Mutating a nanobody against a Nocardia TetR family regulator

The starting design was a 126-residue nanobody, modelled lying across the helices of a TetR family transcriptional regulator from Nocardia, with CDR3 making most of the contact. All structures and binding effects described here were computed, and none was measured.

Target sequence: MTGTETLSTELTAAERRAALRRLVVIFGLMNKMIELSAAGAPRQLAEHAAAARDLVGELVTDIARLP

Starting nanobody: EVQLVESGGGLVQAGDSLRLSCTASGRTSSTKSVAWFRQAPGKEREFVSVILWRLGSPDYADSVRGRFSISADSAKNTVYLQMNSLKPEDTAVYYCAVSRRYLFLAPFRPESYDHWGQGTQVTVSS

This is the structural model for those sequences.
């Protein structure tokens, strides 16, 4: 990764794909939350919400650590 | 501590399949990402595949995409790597590794992983 010279904000193709896959997971969790809310399933809803929150938090952390 | 044990390696012919297993024990509750890396003699460790523990979302190095498949059985604390259409260039020691982070941007970097298994040898003859 050319970013080892360090202050680059450019993402490699692999980094872009990894980020997109994680974003797709977040989107899927949010869609499932809508379904679970309509179904009246509060425990499953809370589990999906916690997972989505944690994944978003890691996104923020990873972006903050970019050189 | 987390302990990781790989198994399922061996000697096979080109075109064959193998399934590797990585079983985690100890304090596994904080594990967020599980990956496979490989190291051929005289080369650096190379990313193979990653999965988000309990959430899925597999990803692969381009060199194995379409041939390898990663999956997880969280009830058994085990991650699998199904390796199909094996080639001589897949010959390496395969390691599993875990991270306490989802590794949003850099799942492919060895330094992102906190614990490593001892490795299992895969040898593919032509």
């Amino acid at each position: 990764m050319t970013g080892t010279e360090t202050l680059s904000t450019e993402l490699t193709a692999a980094e872009r794909r990894a980020a997109l896959r994680r974003l797709v997971v977040i989107f899927g969790l949010m869609n499932k939350m809508i379904e679970l809310s309509a179904a009246g399933a509060p425990r499953q809803l809370a589990e999906h919400a916690a997972a989505a929150r944690d994944l978003v938090g890691e996104l923020v952390t990873d972006i903050a650590r970019l050189p | 501590e987390v302990q990781l044990v790989e198994s399922g390696g061996g000697l096979v012919q080109a075109g064959d399949s193998l399934r590797l297993s990585c079983t985690a024990s100890g304090r596994t509750s904080s594990t967020k990402s599980v990956a496979w890396f490989r190291q051929a003699p005289g080369k650096e460790r190379e990313f193979v595949s990653v999965i988000l523990w309990r959430l899925g979302s597999p990803d692969y190095a381009d060199s194995v995409r379409g041939r390898f498949s990663i999956s997880a059985d969280s009830a058994k604390n085990t991650v699998y790597l199904q390796m199909n259409s094996l080639k001589p260039e897949d010959t390496a020691v395969y390691y599993c590794a875990v991270s306490r982070r989802y590794l949003f941007l850099a799942p492919f970097r060895p330094e992102s992983y906190d614990h490593w298994g001892q490795g299992t040898q895969v040898t593919v003859s032509s």

Residues are numbered sequentially along each chain, not by an antibody scheme. In CDR3, Phe104 and Leu105 lay against a largely hydrophobic target surface including Leu11, Ile26, Leu55, Leu59 and Leu66, while Arg101 and Arg109 paired with target Asp62 and Glu15, respectively. From CDR2, Leu52 and Asp59 met target Arg22 and Arg21. Each round mutated the reference, the best design up to that point.

Round 1 combined Leu52Asn in CDR2 with Arg109Asn in CDR3, and predicted affinity was much lower. No reliable binding pose emerged. Asparagine offers neither the nonpolar surface that leucine had laid against target Arg22 nor the charge that had paired with target Glu15, so either loss could have mattered.

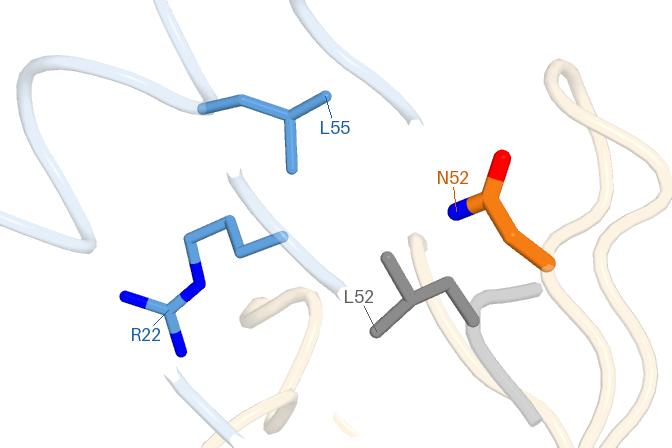
Leu52Asn near target Arg22 and Leu55, with the old side chain gray, the new one orange and target residues blue. Dashes in these pictures mark polar contacts in a single prediction; the discussion ignores those that don't recur across predictions.

In round 2, Val34Thr (CDR1), Pro58Ser (CDR2) and Phe108Pro (CDR3) were predicted to weaken binding greatly. Of the three, only Phe108 had made substantial contact, resting on target Ala14 and Glu15. Proline may have shrunk that contact and constrained the loop, although the complex was too uncertain to show this.

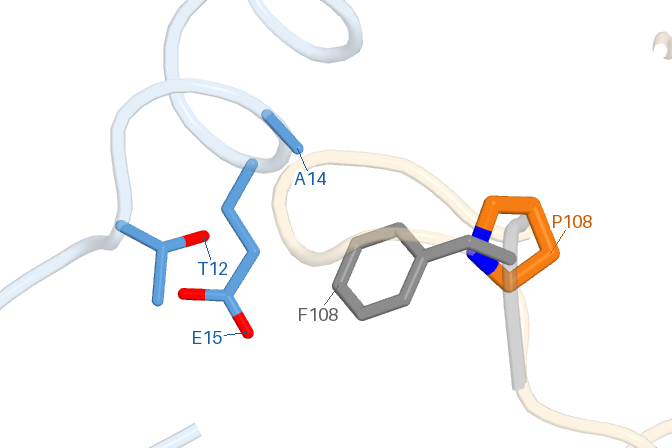
Phe108Pro, laid onto the reference pose, near target Ala14 and Glu15.

Round 3 introduced Phe104Met and Phe108Leu in CDR3. The variant was far superior by the score and became the reference. Met104 gave up target Ala19 but kept Arg22, Ile26, Leu55, Leu59 and the backbone hydrogen bond to Asp62, while Leu108 still covered target Ala14 and Glu15. Binder Leu105 now also reached target Leu59 and Ile63, and binder Ser57 met target Val25. Slimmer side chains may have let the loop settle more closely, though neither mutation was tested alone.

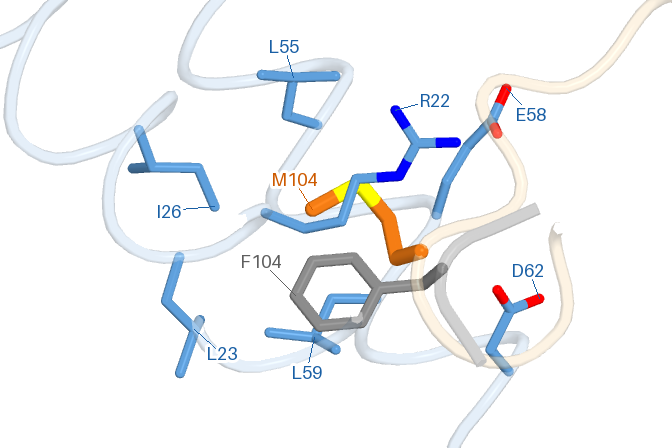
Phe104Met among target Arg22, Ile26, Leu55 and Leu59.

The CDR3 mutations of round 4, Leu108Ile, Arg109Tyr and Tyr113Gln, were predicted to be very damaging and left no credible pose. Arg109 had bonded to the target backbone at Thr9 and Glu10 as well as pairing with Glu15. Tyrosine cannot supply that charge, making it a likelier culprit than the change at Tyr113, which had no stable contact.

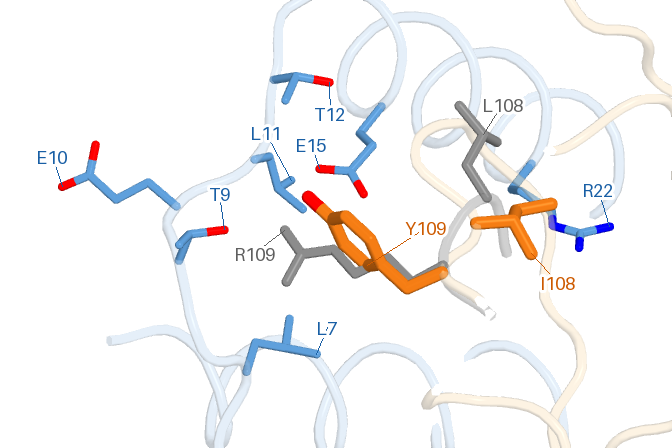
Arg109Tyr and Leu108Ile, laid onto the reference pose, near target Thr9, Glu10 and Glu15.

With Arg100Pro, Met104Leu and Ala106Gly in CDR3, round 5 gave lower predicted affinity. Leu104 lost target Ile26 and Glu58 and the backbone bond to Asp62, and Gly106 only grazed target Leu7, on which alanine had rested. Branched leucine seemed to lack methionine's reach, although proline and glycine could also have reshaped the loop.

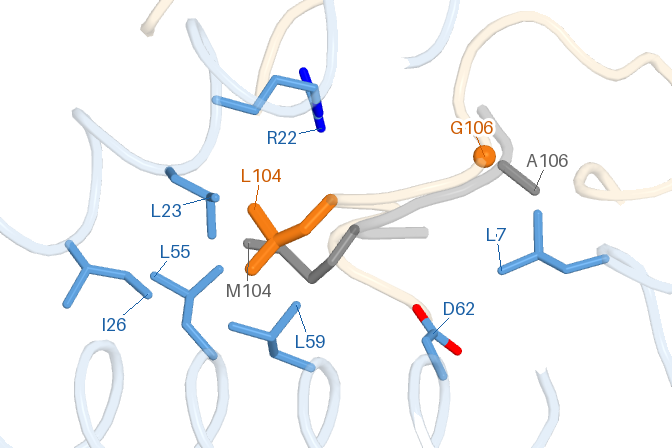
Met104Leu and Ala106Gly near target Leu7, Ile26 and Leu59.

Round 6 tested Tyr102Leu and Leu105Asp in CDR3, which were far inferior by the score. The model could not place the nanobody with confidence. Leu105 had nestled among target Leu11, Leu59, Ile63 and Leu66, where an aspartate would probably bury a charge beside the like-charged target Asp62.

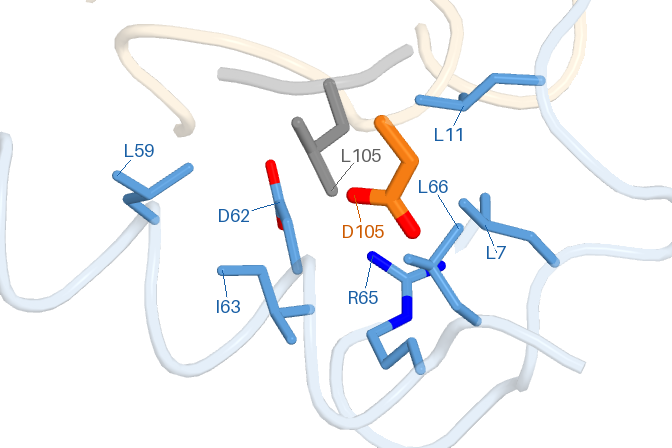
Leu105Asp, laid onto the reference pose, near target Leu11, Asp62, Ile63 and Leu66.

Leu55Pro and Ser57Asp in CDR2, with Tyr102Ile in CDR3, were predicted in round 7 to weaken binding sharply. Pro55 lost the contact with target Leu55, while Asp57 brought a charge against the nonpolar target Val25. Ile102 lost target Asp54 and the backbone bonds to target Arg22 and Glu58, suggesting a poorer fit along this polar edge.

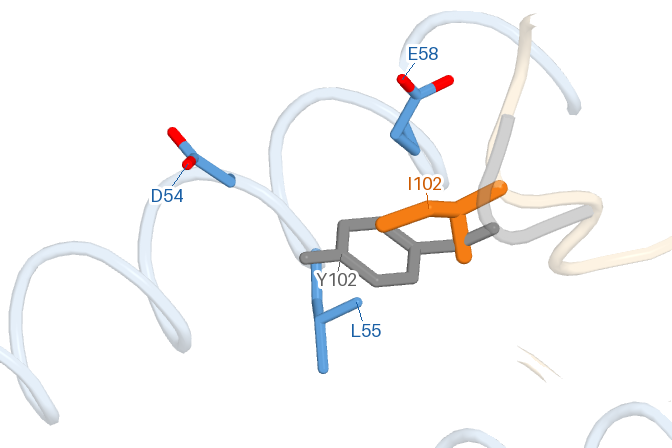
Tyr102Ile near target Asp54, Leu55 and Glu58.

Round 8 brought Leu55Ile in CDR2 together with Arg101Gln and Tyr102Asn in CDR3. Predicted affinity was higher, and this variant replaced the reference. Asn102 retained the backbone bonds and added hydrogen bonds to target Asp54 and Glu58, acids well suited to an amide donor. Binder Lys32, in CDR1, gained a salt bridge to target Asp54, and Ile55 added target Ala51 to its contacts. Gln101 gave up the salt bridge to target Asp62 but removed a positive charge from beside target Arg65. Any of these could have contributed.

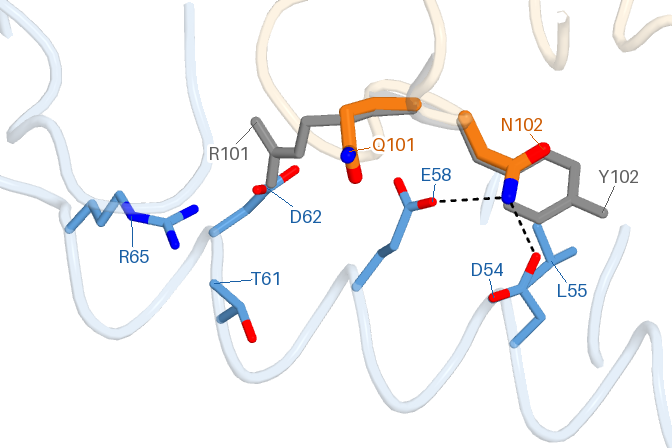
Tyr102Asn and Arg101Gln near target Asp54, Glu58, Asp62 and Arg65.

In round 9, Leu52Phe (CDR2) with Pro107Tyr and Leu108Met (CDR3) lowered predicted affinity steeply, and no dependable pose was found. Leu52 and Pro107 had both leaned on target Arg22, so two aromatic rings may have crowded it.

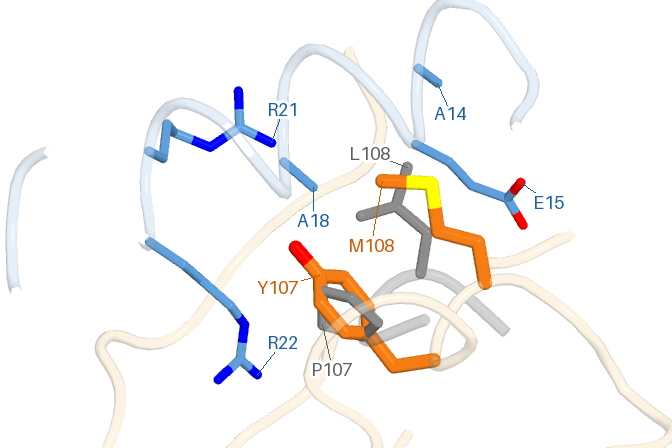
Leu108Met and Pro107Tyr near target Ala14, Glu15, Ala18 and Arg22.

Round 10 combined Ile55Phe (CDR2) with Gln101Lys and Pro107Trp (CDR3), and was much inferior by the score. Without a trustworthy complex, the cause remained unclear. Large rings had replaced compact side chains against target Ala51, Leu55 and Arg22, and lysine had restored a positive charge that could lie near target Arg65.

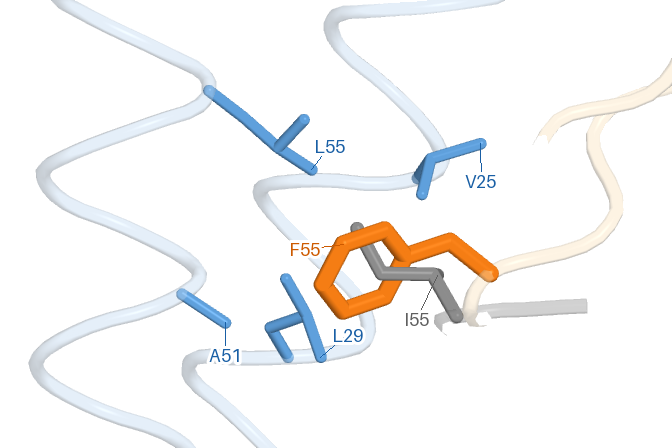
Ile55Phe near target Val25, Leu29, Ala51 and Leu55.

Leu52Asn in CDR2 and Leu103Asn in CDR3, tried in round 11, were predicted to be severely damaging. As in round 1, a variant carrying Asn52 had no convincing pose. Leu103 had bonded to target Arg22 and Glu58 through its backbone, which asparagine shares, so any harm there was presumably indirect.

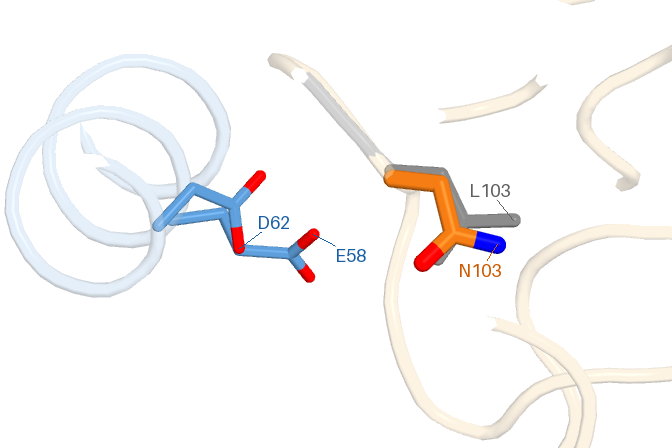
Leu103Asn near target Glu58 and Asp62.

Round 12 paired Ile55Lys in CDR2 with Ala106Gly in CDR3. These were predicted to be tolerated, with essentially no change, and the reference was kept. Lysine's long hydrocarbon stem preserved the contacts with target Ala51 and Leu55, while its charged tip reached target Asp54, though the new salt bridge brought no net gain. Gly106, like alanine in this reference, only brushed target Leu7.

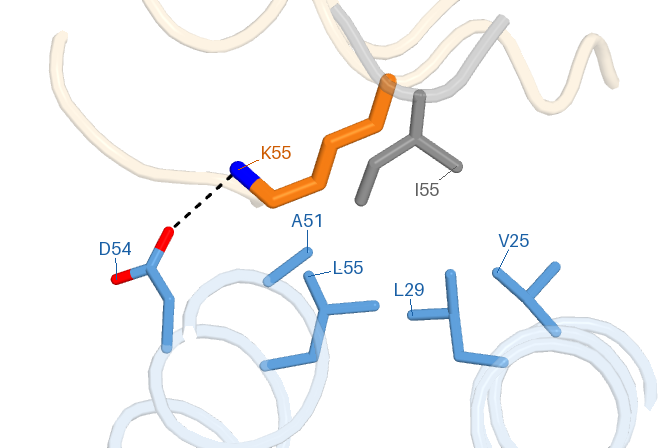
Ile55Lys near target Ala51, Asp54 and Leu55.

In round 13, Gln101Arg, Met104Phe and Leu108Phe restored three starting CDR3 residues and were predicted to weaken binding greatly. Both rings touched additional target residues, and Arg101 paired with target Glu58 and Asp62, though it again lay near Arg65. However, binder Lys32 and Asn102 lost their bonds to target Asp54, and Asn102 its backbone bond to Glu58. The added bulk may have displaced this polar network.

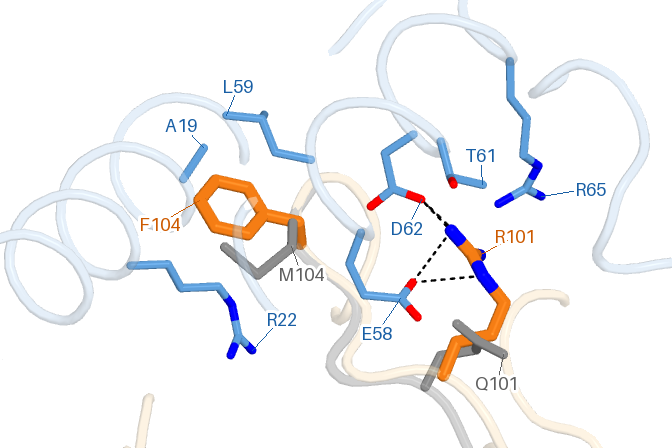
Met104Phe and Gln101Arg near target Ala19, Arg22, Glu58, Asp62 and Arg65.

Predicted affinity after round 14, which made Leu103Asp and Arg109Ser in CDR3, was far lower, and the pose was unresolved. Serine lacks the length and charge with which arginine had spanned target Thr9, Glu10 and Glu15. Asp103, meanwhile, would have placed an acid near target Glu58.

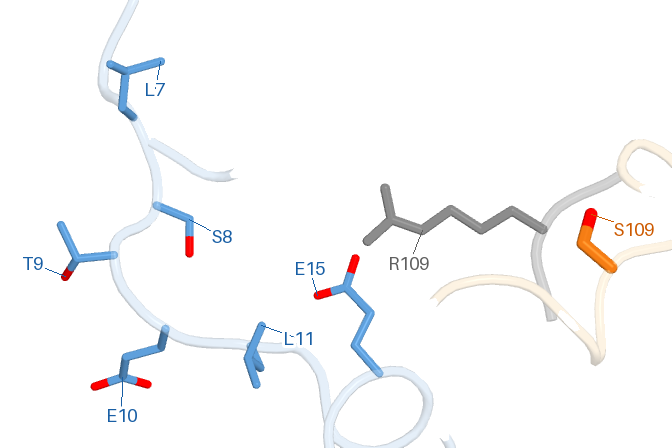
Arg109Ser near target Thr9, Glu10 and Glu15.

Round 15 reverted two positions, through Ile55Leu in CDR2 and Met104Phe in CDR3, and was far inferior by the score. No reliable complex was obtained. Together with rounds 3 and 13, this suggested that flexible methionine suited the surface around target Ile26 and Leu59 better than a rigid ring.

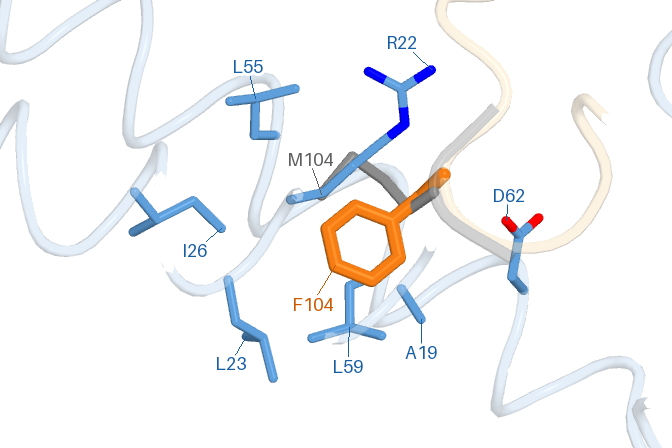
Met104Phe among target Arg22, Ile26, Leu55 and Leu59.

For round 16, Ser57Phe and Asp59Ser in CDR2 accompanied Glu111Asp in CDR3. The set was predicted to be highly damaging and yielded no clear pose. Ser59 could not keep the salt bridge to target Arg21, and Phe57 may have been too large against target Val25. Glu111 had scarcely contacted the target.

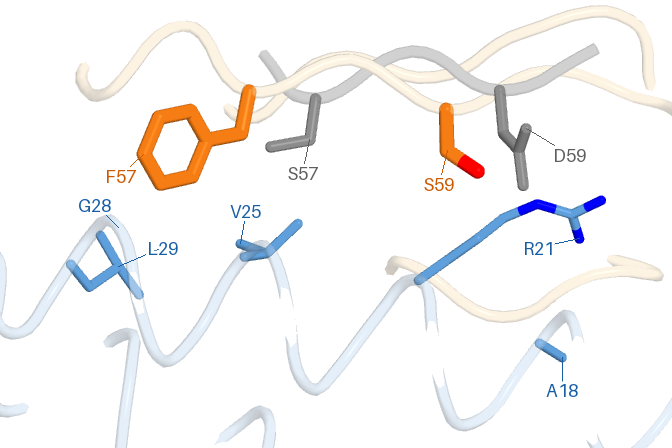
Ser57Phe and Asp59Ser near target Arg21 and Val25.

Round 17 tested Leu52Phe in CDR2 with Leu108Arg in CDR3, and predicted affinity was much lower. Arginine might have paired with target Glu15, but no credible pose supported this. Phe52 again could have crowded target Arg22, or the new charge may have suited target Ala14 poorly.

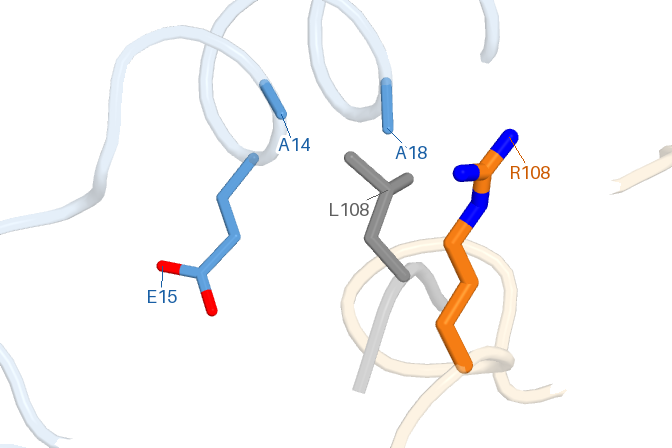
Leu108Arg near target Ala14, Glu15 and Ala18.

Ile55Leu (CDR2) and Gln101Arg (CDR3) were predicted to weaken binding in round 18. The new leucine lost target Ala51, and Arg101 regained its salt bridge to target Asp62 while pressing against target Arg65. Binder Lys32 and Asn102 again released target Asp54. Keeping Asn102 was thus not enough to preserve the predicted gain of round 8. The decline was milder than in round 15, which shared Ile55Leu, casting further suspicion on Phe104.

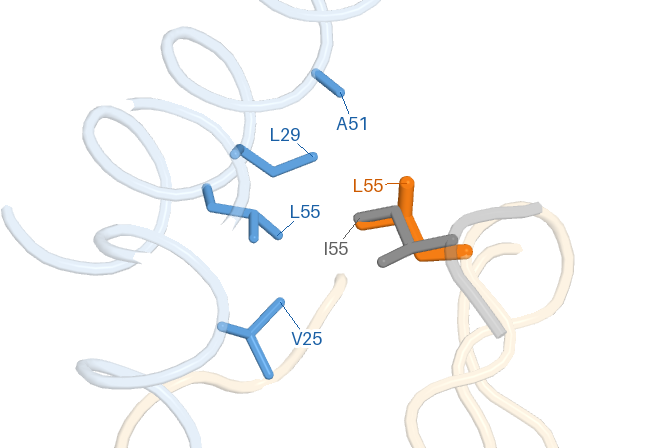
Ile55Leu near target Ala51 and Leu55.

Round 19 combined Ile55Phe in CDR2 with Ser112Ala in CDR3 and was far inferior by the score. Phe55 extended to target Val25 and Leu29, but binder Ser57 lost Val25, and the bonds from binder Lys32 and Asn102 to target Asp54 disappeared. Since position 112 made no stable contact in either form, the ring was the likelier cause.

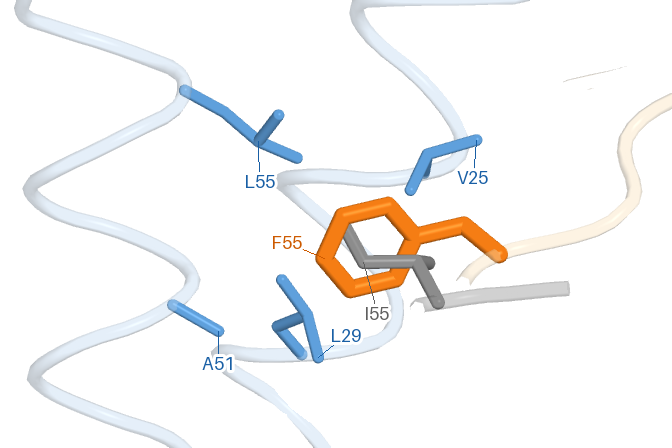
Ile55Phe near target Val25, Leu29, Ala51 and Leu55.

The best design overall was therefore that of round 8, carrying Leu55Ile, Arg101Gln, Tyr102Asn, Phe104Met and Phe108Leu. Its predicted affinity was far higher than that of the start, and its interface was modelled with confidence.

Final nanobody: EVQLVESGGGLVQAGDSLRLSCTASGRTSSTKSVAWFRQAPGKEREFVSVILWRIGSPDYADSVRGRFSISADSAKNTVYLQMNSLKPEDTAVYYCAVSRQNLMLAPLRPESYDHWGQGTQVTVSS

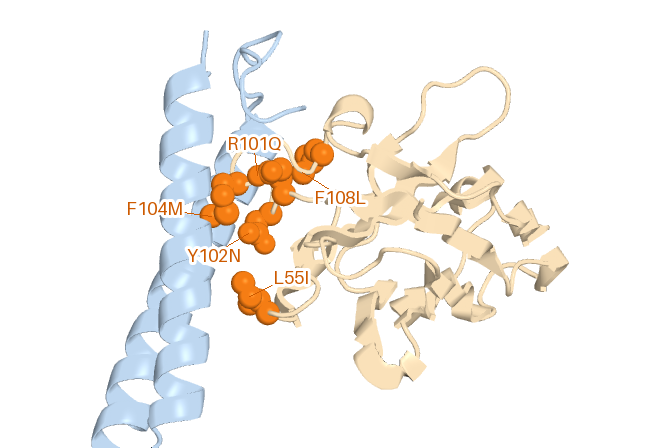
The final complex, with the target pale blue, the binder pale orange and side chains that differ from the start as orange spheres.

Although no mutation was tested singly, the predictions favored a core of nonpolar, non-aromatic side chains in CDR3. These were methionine at binder position 104 against target Ile26, Leu55 and Leu59, leucine at 105 against target Leu11, Ile63 and Leu66, and leucine at 108 over target Ala14. Backbone bonds from binder positions 102 to 105 tied the loop to target Arg22, Glu58 and Asp62. Around this core, the predictions favored polar partners: binder Asn102 and Lys32 for target Asp54 and Glu58, Arg109 for target Glu15, and Asp59 for target Arg21, with a neutral residue at 101 near target Arg65. Binder position 55 suited isoleucine or lysine, both of which reached target Ala51.

The predictions disfavored designs with aromatic rings at binder positions 52, 55, 57, 104 or 107, acids at 103 or 105, or the loss of Leu52 or Arg109. Above all, extra packing or salt bridges were not predicted to pay when they came at the expense of the bonds to target Asp54.